The target is a KTSC domain-containing protein from Flavobacteriaceae.

Target sequence: MEKYSNKRGNSPITYFQIENNRIIVQFKEGKSYTYSHLKAGRHHVEQMKTLARTGSGLCAYITQNVRFKYD

Starting antibody Fv, with each chain numbered sequentially: VH: QVQLVESGPALVKPTQTLTLTCSFSGFSLSDTGTGLSWIRQPPGKALEWLALINFNGDKQYSSSLKTRLTISKDTSKSQVVLTMTNMDPVDTATYYCAREDPIPGDDSIYFALWGRGTLVTVSS VL: QPVLTQPPSASGTPGQRVTISCSGSSSNIGSFDVSWYQQVPGTAPKLLIYGNSNRPSGVPDRFSGSKSATSASLAISGLQSEDEADYYCAALDFSVGIEIVFGGGTKLTVL

A model of the two together, with the target as the first chain:
């Protein structure tokens, strides 16, 4: 897993893993959620990959657009 | 005037399905960042969040109740509908609809607008 | 059991300052901003505080909120008889499904 840079400093996201068809997002204390093209949709997953690499805005994107669309 | 009104009150027998309608006015559920939640409160007890439907049609359910809940919207009627299957006397509560508003640039949300609530009684 | 812990009751006399605590964990208050709701008996809840410390328009400045680590506090200064109500804290929690969780509520009595 890659470390989320957390540029704003207030995100509970700690790590992420990018795969072809999904992204795995890890929160504090090791809790993880997986967002796949199938469940969350390709558009959302690709945007989440961009935000994960940027290190800003990923948690807000999740809570607003894909909050329950995890596997 | 911005307003939310729940249908009811309702008397439901155990095992029956509850259907609640929240009628809203003075705002559009299609506005970016807007969501509408159902929250219940058993008599003398705490608030419990049940479900959300947001502006883009995305839905979320309480993890403990998700197998019993369905939320939908009809934007032409300015309504959001909750169904809850297999009702039990412990589900007796006041049910509220409430508008979720995100804090711009923040991962948090809050409920700025609430309906009056509707009493749902589950008894034989 | 509520995920966020509040004292079940609090009391004060008019003019006093009263505080209501809300105790959570790293998965909720430690990660997300807190909101507070006032519920006068027989009515719907009303938003008092959002974003830990912000007051919406129409909420008197004698209501204030703060947060430290995994705990939050609502303070009411210059207590008035109309402040007699139930008070609830709320936050998102990521431990089970990224959901809104509420505190158990605090009944405030004005003596």
């Amino acid at each position: 897993m890659e470390k989320y840079s957390n540029k704003r400093g207030n995100s509970p996201i700690t790590y992420f893993q990018i795969e072809n068809n999904r992204i795995i997002v890890q929160f504090k204390e090791g809790k993880s959620y997986t967002y796949s093209h199938l469940k969350a949709g390709r558009h959302h997953v690709e945007q989440m990959k961009t935000l994960a690499r940027t290190g800003s805005g990923l948690c807000a994107y999740i809570t607003q657009n894909v909050r329950f669309k995890y596997d | 005037q911005v307003q939310l009104v729940e249908s009811g009150p309702a008397l439901v027998k155990p095992t029956q399905t509850l259907t609640l309608t929240c009628s809203f006015s003075g705002f559009s559920l299609s506005d970016t960042g807007t969501g509408l939640s159902w929250i219940r409160q058993p008599p003398g007890k705490a608030l419990e969040w049940l479900a959300l439907i947001n502006f883009n049609g995305d839905k979320q359910y309480s993890s403990s109740l998700k197998t019993r809940l369905t939320i939908s919207k009809d934007t032409s009627k300015s309504q959001v509908v909750l169904t809850m299957t297999n009702m039990d006397p412990v589900d007796t509560a006041t049910y509220y609809c409430a508008r979720e508003d995100p804090i711009p640039g923040d991962d948090s949300i809050y409920f700025a607008l609430w309906g009056r609530g509707t009493l749902v009684t589950v008894s034989s | 059991q509520p995920v966020l812990t509040q004292p079940p009751s609090a009391s004060g006399t008019p003019g006093q300052r009263v505080t209501i605590s809300c105790s959570g964990s790293s998965s909720n208050i430690g990660s997300f901003d807190v909101s507070w709701y006032q519920q006068v008996p027989g009515t719907a809840p009303k938003l008092l505080i959002y974003g830990n410390s912000n007051r919406p328009s129409g909420v008197p400045d004698r209501f204030s909120g703060s947060k430290s680590a995994t705990s939050a506090s609502l303070a009411i200064s210059g207590l008035q008889s109309e402040d007699e109500a139930d008070y609830y804290c709320a936050a998102l929690d990521f431990s089970v499904g990224i959901e809104i969780v509420f505190g158990g509520g605090t009944k405030l009595t004005v003596l």

All structures and outcomes here are computed, so each verdict reflects a predicted interface rather than an experiment.

The first variant changes light-chain Gly30 to Arg, in CDR-L1, and ranks worse than the starting design. The glycine backbone hydrogen bonds to target Lys28, whereas with arginine the complex cannot be placed reliably. The loop may need glycine's conformational freedom, or a positive charge may be unwelcome near the lysine. The starting design remains the parent sequence.

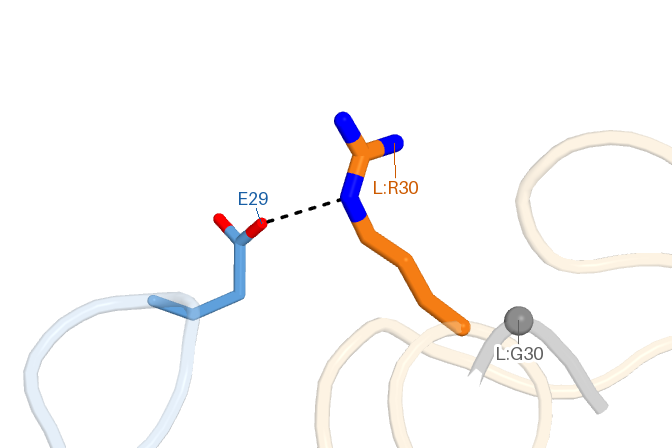
Light-chain Gly30 to Arg beside target Glu29, with the old residue in gray, the new one in orange and the target in blue. Only one of the repeated predictions is pictured each time, with dashes for its possible hydrogen bonds; the text counts only contacts that most of the models share.

Light-chain Phe94 to Ile, in CDR-L3, is expected to reduce affinity. The phenylalanine lies against target Pro12, Phe27, Lys28 and Lys31, and its backbone hydrogen bonds to target Tyr33. Proline, an aromatic ring and the aliphatic stems of lysines make good partners for a broad, flat side chain. Isoleucine is also hydrophobic but probably covers them less well, although the variant gives no dependable structure in which to check.

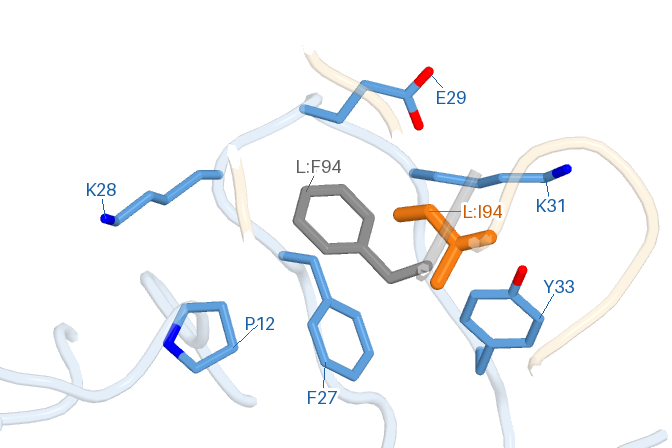
Light-chain Phe94 to Ile among target Pro12, Phe27, Lys28, Glu29, Lys31 and Tyr33.

With heavy-chain Ile109 to His, in CDR-H3, the modelled interaction gets much stronger. Isoleucine only grazes target Arg67. Histidine hydrogen bonds to that arginine and to the backbone of target Thr63, and also rests against the threonine. Its ring nitrogens can donate and accept hydrogen bonds, which plausibly suits polar groups that a hydrocarbon leaves unsatisfied.

Contacts appear nearby too. Heavy-chain Thr32 meets target Gln64, heavy-chain Asn56 hydrogen bonds to the backbone of target Asn65, and the backbone of light-chain Ile98 bonds to target Arg67. This variant becomes the parent sequence.

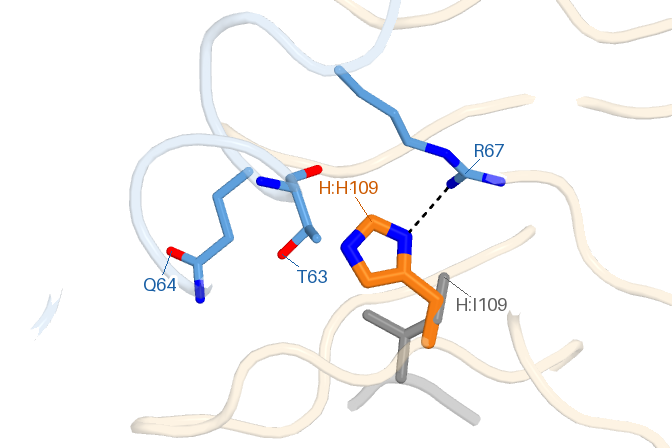
Heavy-chain Ile109 to His with target Thr63, Gln64 and Arg67.

At the same position, heavy-chain His109 to Gly scores far below the parent sequence. The hydrogen bonds to target Thr63 and Arg67 go with the ring, and glycine makes no lasting contact in their place. Heavy-chain Thr32 also leaves target Gln64, light-chain Ser31 loses its bond to target Lys28, and light-chain Phe94 comes off target Pro12. Since both isoleucine and glycine fall well short, histidine's advantage seems to lie in its own interactions, beyond any relief of crowding.

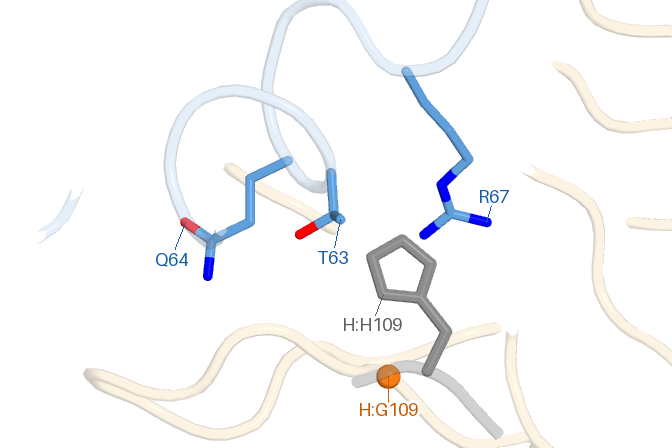
Heavy-chain His109 to Gly with target Thr63, Gln64 and Arg67.

The variant carrying light-chain Ser26 to His, in CDR-L1, is expected to be a much weaker binder. Serine hydrogen bonds to Glu29 in a target loop, a natural pairing of hydroxyl and carboxylate. Histidine could donate a similar bond in principle, but its larger ring may not fit the same spacing. The predicted complex is too uncertain to confirm that.

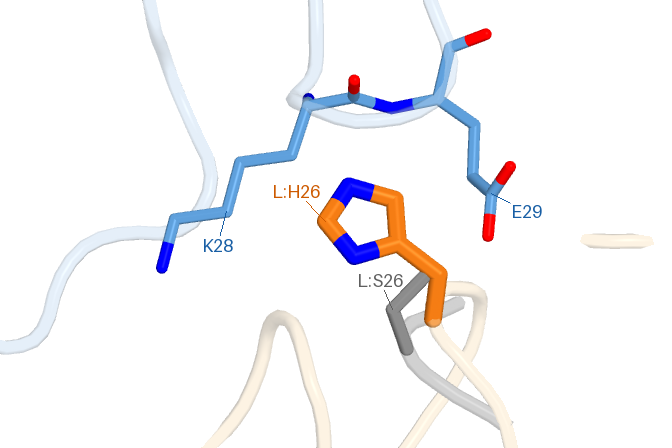
Light-chain Ser26 to His next to target Lys28 and Glu29.

Changing light-chain Ile98 to Val, in CDR-L3, gives a variant that ranks far worse. Isoleucine sits against target Tyr33 and Arg67 while its backbone hydrogen bonds to the arginine. With valine, no convincing binding arrangement emerges. The shorter side chain may leave a gap, though the parent's contacts alone hardly explain so large a penalty for removing one carbon.

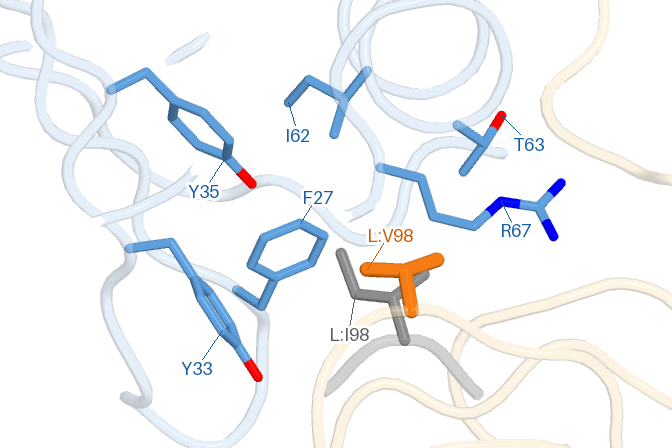
Light-chain Ile98 to Val amid target Phe27, Tyr33, Tyr35, Ile62, Thr63 and Arg67.

Light-chain Phe94 to Gln makes the modelled interaction much weaker. The edit puts a flexible polar amide where the ring covers target Pro12, Phe27, Lys28 and Lys31, and the antibody's placement becomes uncertain. Taken with the isoleucine result, this suggests that the patch prefers a side chain that is both nonpolar and broad.

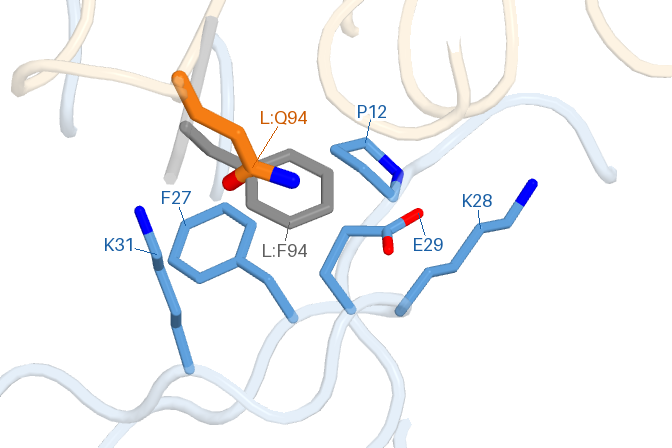
Light-chain Phe94 to Gln among target Pro12, Phe27, Lys28, Glu29 and Lys31.

In CDR-H3, heavy-chain Glu100 to Arg is expected to reduce affinity sharply. The glutamate forms a salt bridge with target Arg67, the residue that heavy-chain His109 and light-chain Ile98 also engage. There is no trustworthy structure for the variant, but the likely cause is electrostatic: reversing the charge removes an attraction and sets one arginine against another.

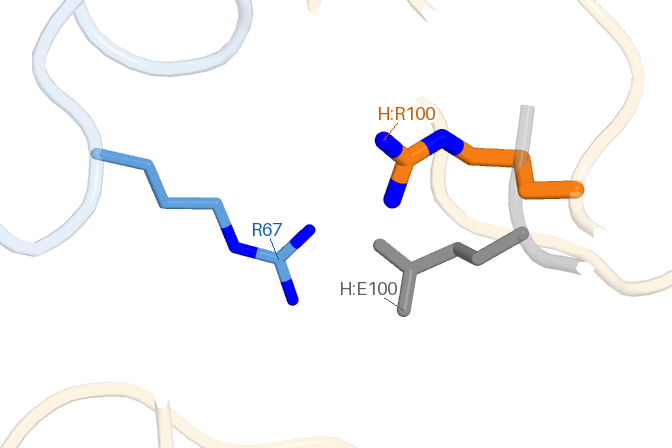
Heavy-chain Glu100 to Arg, laid onto the parent's pose, with target Arg67.

Light-chain Gly97 to Lys, in CDR-L3, scores far below the parent sequence. The glycine backbone hydrogen bonds to Tyr33 on a target strand, and the lysine variant has no well-defined docking. A main-chain bond requires a close approach, so there may be little room for a long side chain, or the loop may need a turn that glycine makes most easily.

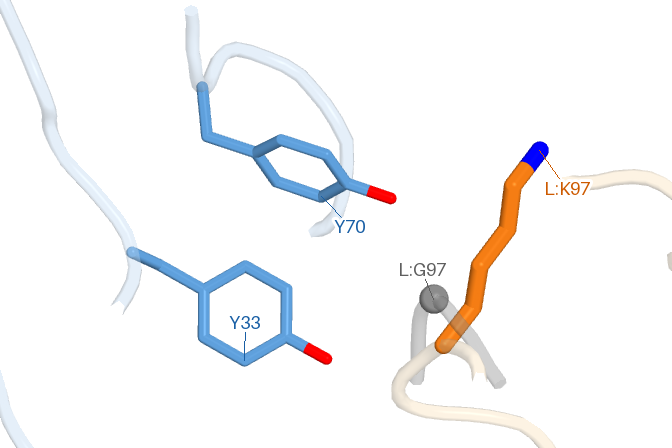
Light-chain Gly97 to Lys near target Tyr33 and Tyr70.

With heavy-chain Asp58 to Ile, in CDR-H2, the design ranks far worse. The aspartate lies against target Lys69 in the parent sequence, and in the starting design the pair also forms a salt bridge. Isoleucine offers the lysine neither a countercharge nor a side-chain hydrogen bond, which may account for the loss, although its own contacts cannot be read with confidence.

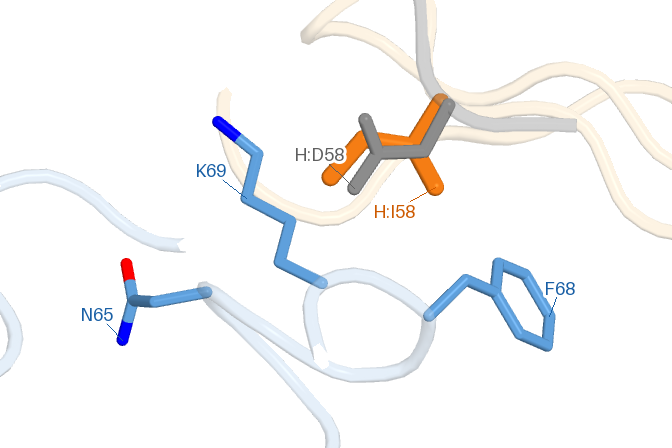
Heavy-chain Asp58 to Ile, laid onto the parent's pose, with target Asn65, Phe68 and Lys69.

Heavy-chain Asp106 to Ser, in CDR-H3, is expected to enhance affinity greatly. The residue itself ends up doing less: aspartate makes a backbone hydrogen bond to target Gln64, while serine only brushes target Ala60 and Gln64. The gains lie on either side. The backbone of heavy-chain Gly105 recovers a hydrogen bond to target Arg8 seen in the starting design, and heavy-chain Asp107 trades its packing against target Ala60 for a bond to that residue's backbone.

Removing one of two adjacent negative charges may let the loop settle more comfortably, or make it cheaper to strip water from it. Ser106 joins His109 in the heavy chain of the parent sequence.

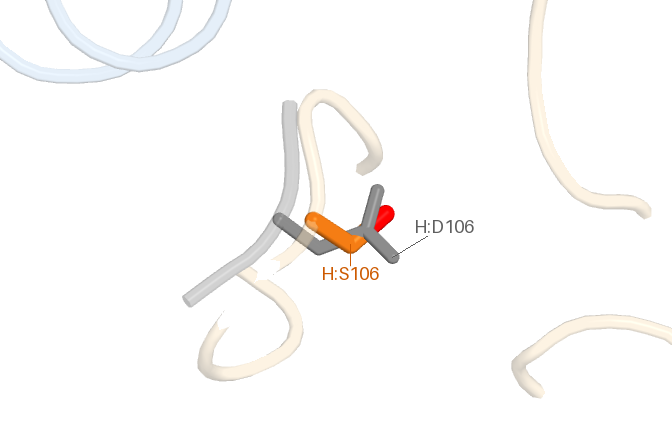
Heavy-chain Asp106 to Ser, with no target residue near enough to be drawn.

Light-chain Ser31 to Tyr, in CDR-L1, is expected to give a much weaker binder. Serine touches target Pro12 and hydrogen bonds to target Lys28. Tyrosine spreads across target Asn10, Ser11, Pro12 and Cys59 but gives up the bond to the lysine, as does the backbone of light-chain Gly30. In the heavy chain, Asp107 regains its packing against target Ala60, while Pro102 leaves target Gln64 and Gly105 leaves target Arg8. The added surface apparently cannot make up for the interactions it disturbs.

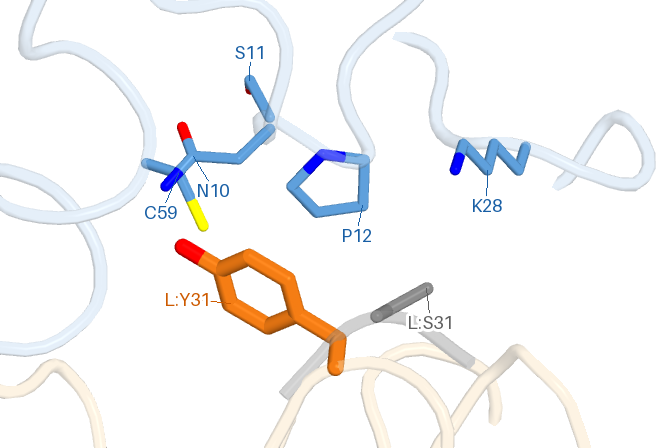
Light-chain Ser31 to Tyr with target Asn10, Ser11, Pro12, Lys28 and Cys59.

Changing heavy-chain Phe55 to Ile, in CDR-H2, leaves the ranking about the same. The phenylalanine just skims target Gln64 and Asn65, and isoleucine makes no persistent contact, so the position looks peripheral. Elsewhere, heavy-chain Ser106 gains a backbone bond to target Gln64, and heavy-chain Asp107 switches from bonding to packing at target Ala60. Heavy-chain Gly105 loses target Arg8, and light-chain Ile98 loses target Tyr33. The parent sequence keeps its phenylalanine.

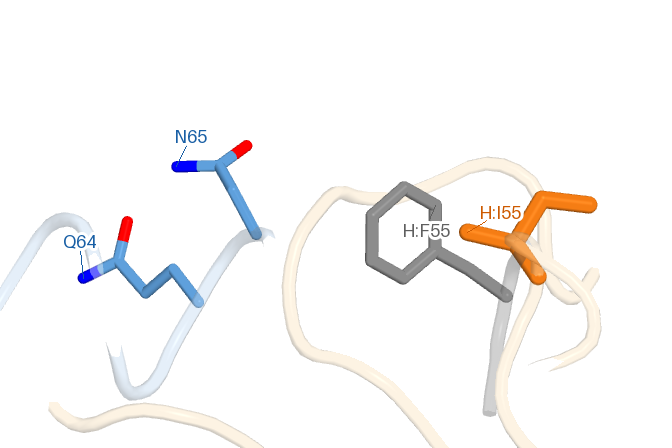
Heavy-chain Phe55 to Ile beside target Gln64 and Asn65.

Light-chain Phe94 to Ile, now made in the current parent sequence, ranks worse. This time the structure is interpretable. Isoleucine keeps the backbone bond to target Tyr33 and still touches target Pro12, Phe27 and Lys31, but it does not reach target Lys28, which also loses its hydrogen bond with light-chain Ser31.

The CDR-H3 bonds to target Arg8 and Ala60 disappear as well, and new packing against target Glu29, Ala60 and Arg67 evidently does not compensate. This supports the idea that the ring's reach matters, and phenylalanine stays.

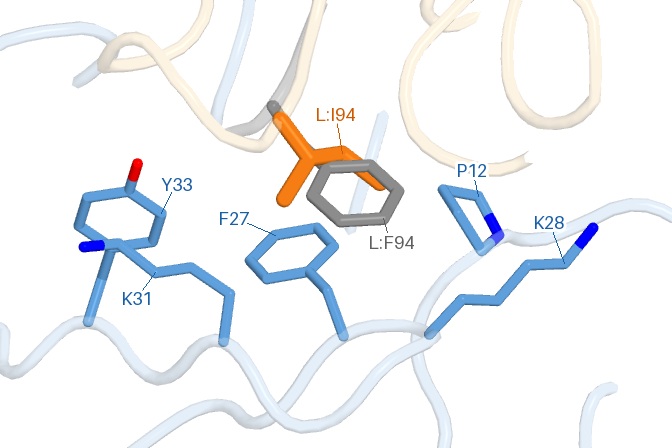
Light-chain Phe94 to Ile among target Pro12, Phe27, Lys28, Lys31 and Tyr33.

Heavy-chain Gln60 to Arg, in CDR-H2, scores above the parent sequence. Glutamine rests against target Phe68, and arginine preserves that contact while adding a hydrogen bond to target Tyr70. Its length probably lets the stem lie along one ring while the guanidinium reaches the other residue.

In the heavy chain, Ser106 gains a backbone bond to target Gln64, and Asp107 and His109 pack against target Ala60 and Arg67, respectively. The hydrogen bonds to target Arg8 and Ala60 are lost, as is the contact between light-chain Ile98 and target Tyr33, so none of these seems essential. The edit is carried forward.

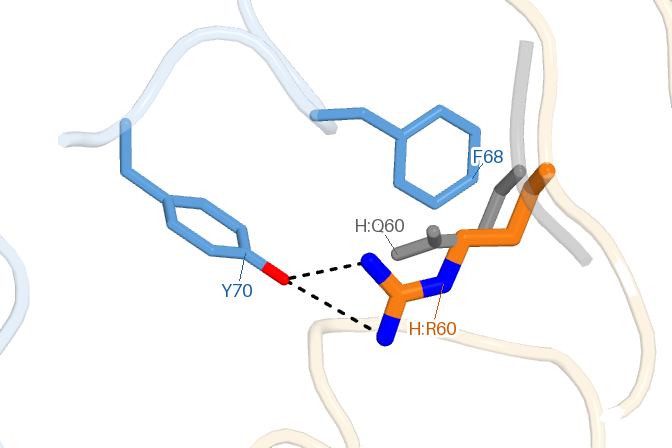
Heavy-chain Gln60 to Arg with target Phe68 and Tyr70.

The best design overall combines the heavy-chain edits Gln60 to Arg, Asp106 to Ser and Ile109 to His with an unchanged light chain. It ranks far better than the starting design, and its interface is predicted with confidence.

Final sequence: VH: QVQLVESGPALVKPTQTLTLTCSFSGFSLSDTGTGLSWIRQPPGKALEWLALINFNGDKRYSSSLKTRLTISKDTSKSQVVLTMTNMDPVDTATYYCAREDPIPGSDSHYFALWGRGTLVTVSS VL: QPVLTQPPSASGTPGQRVTISCSGSSSNIGSFDVSWYQQVPGTAPKLLIYGNSNRPSGVPDRFSGSKSATSASLAISGLQSEDEADYYCAALDFSVGIEIVFGGGTKLTVL

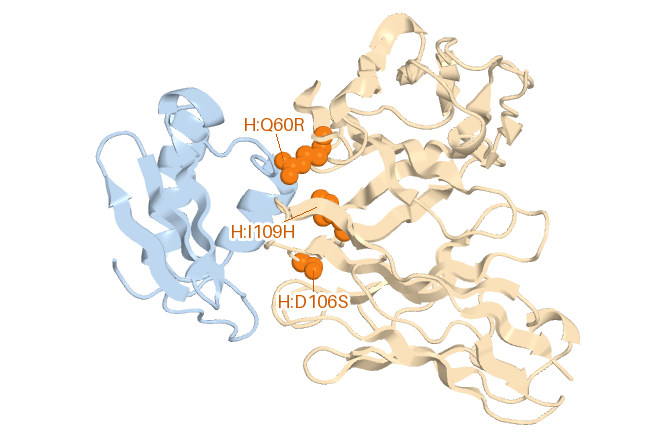
The whole final complex, with the target in pale blue, the antibody in pale orange and the side chains that differ from the start as orange spheres.

Against this target, the predictions favor a heavy chain that brings polar partners to the stretch from target Thr63 to Tyr70. Target Arg67 appears central, met by an acid at heavy-chain position 100 and a histidine at 109 that also bonds to target Thr63. Aspartate at heavy-chain 58 complements target Lys69, and arginine at heavy-chain 60 spans target Phe68 and Tyr70. Serine is much preferred to aspartate at heavy-chain 106, apparently for indirect reasons, while heavy-chain 55 accepts phenylalanine or isoleucine.

In the light chain, they favor a close fit of small residues and well-sized hydrophobic ones. That means serines at 26 and 31 to hydrogen bond with target Glu29 and Lys28, and glycines at 30 and 97 where the backbone meets target Lys28 and Tyr33. It also means an aromatic ring at light-chain 94, over the patch around target Pro12 and Phe27, and isoleucine at light-chain 98 against target Arg67. The predictions argue against enlarging those serines and glycines, trimming those hydrophobic side chains or making the ring position polar, and removing the acids that face target Arg67 and Lys69.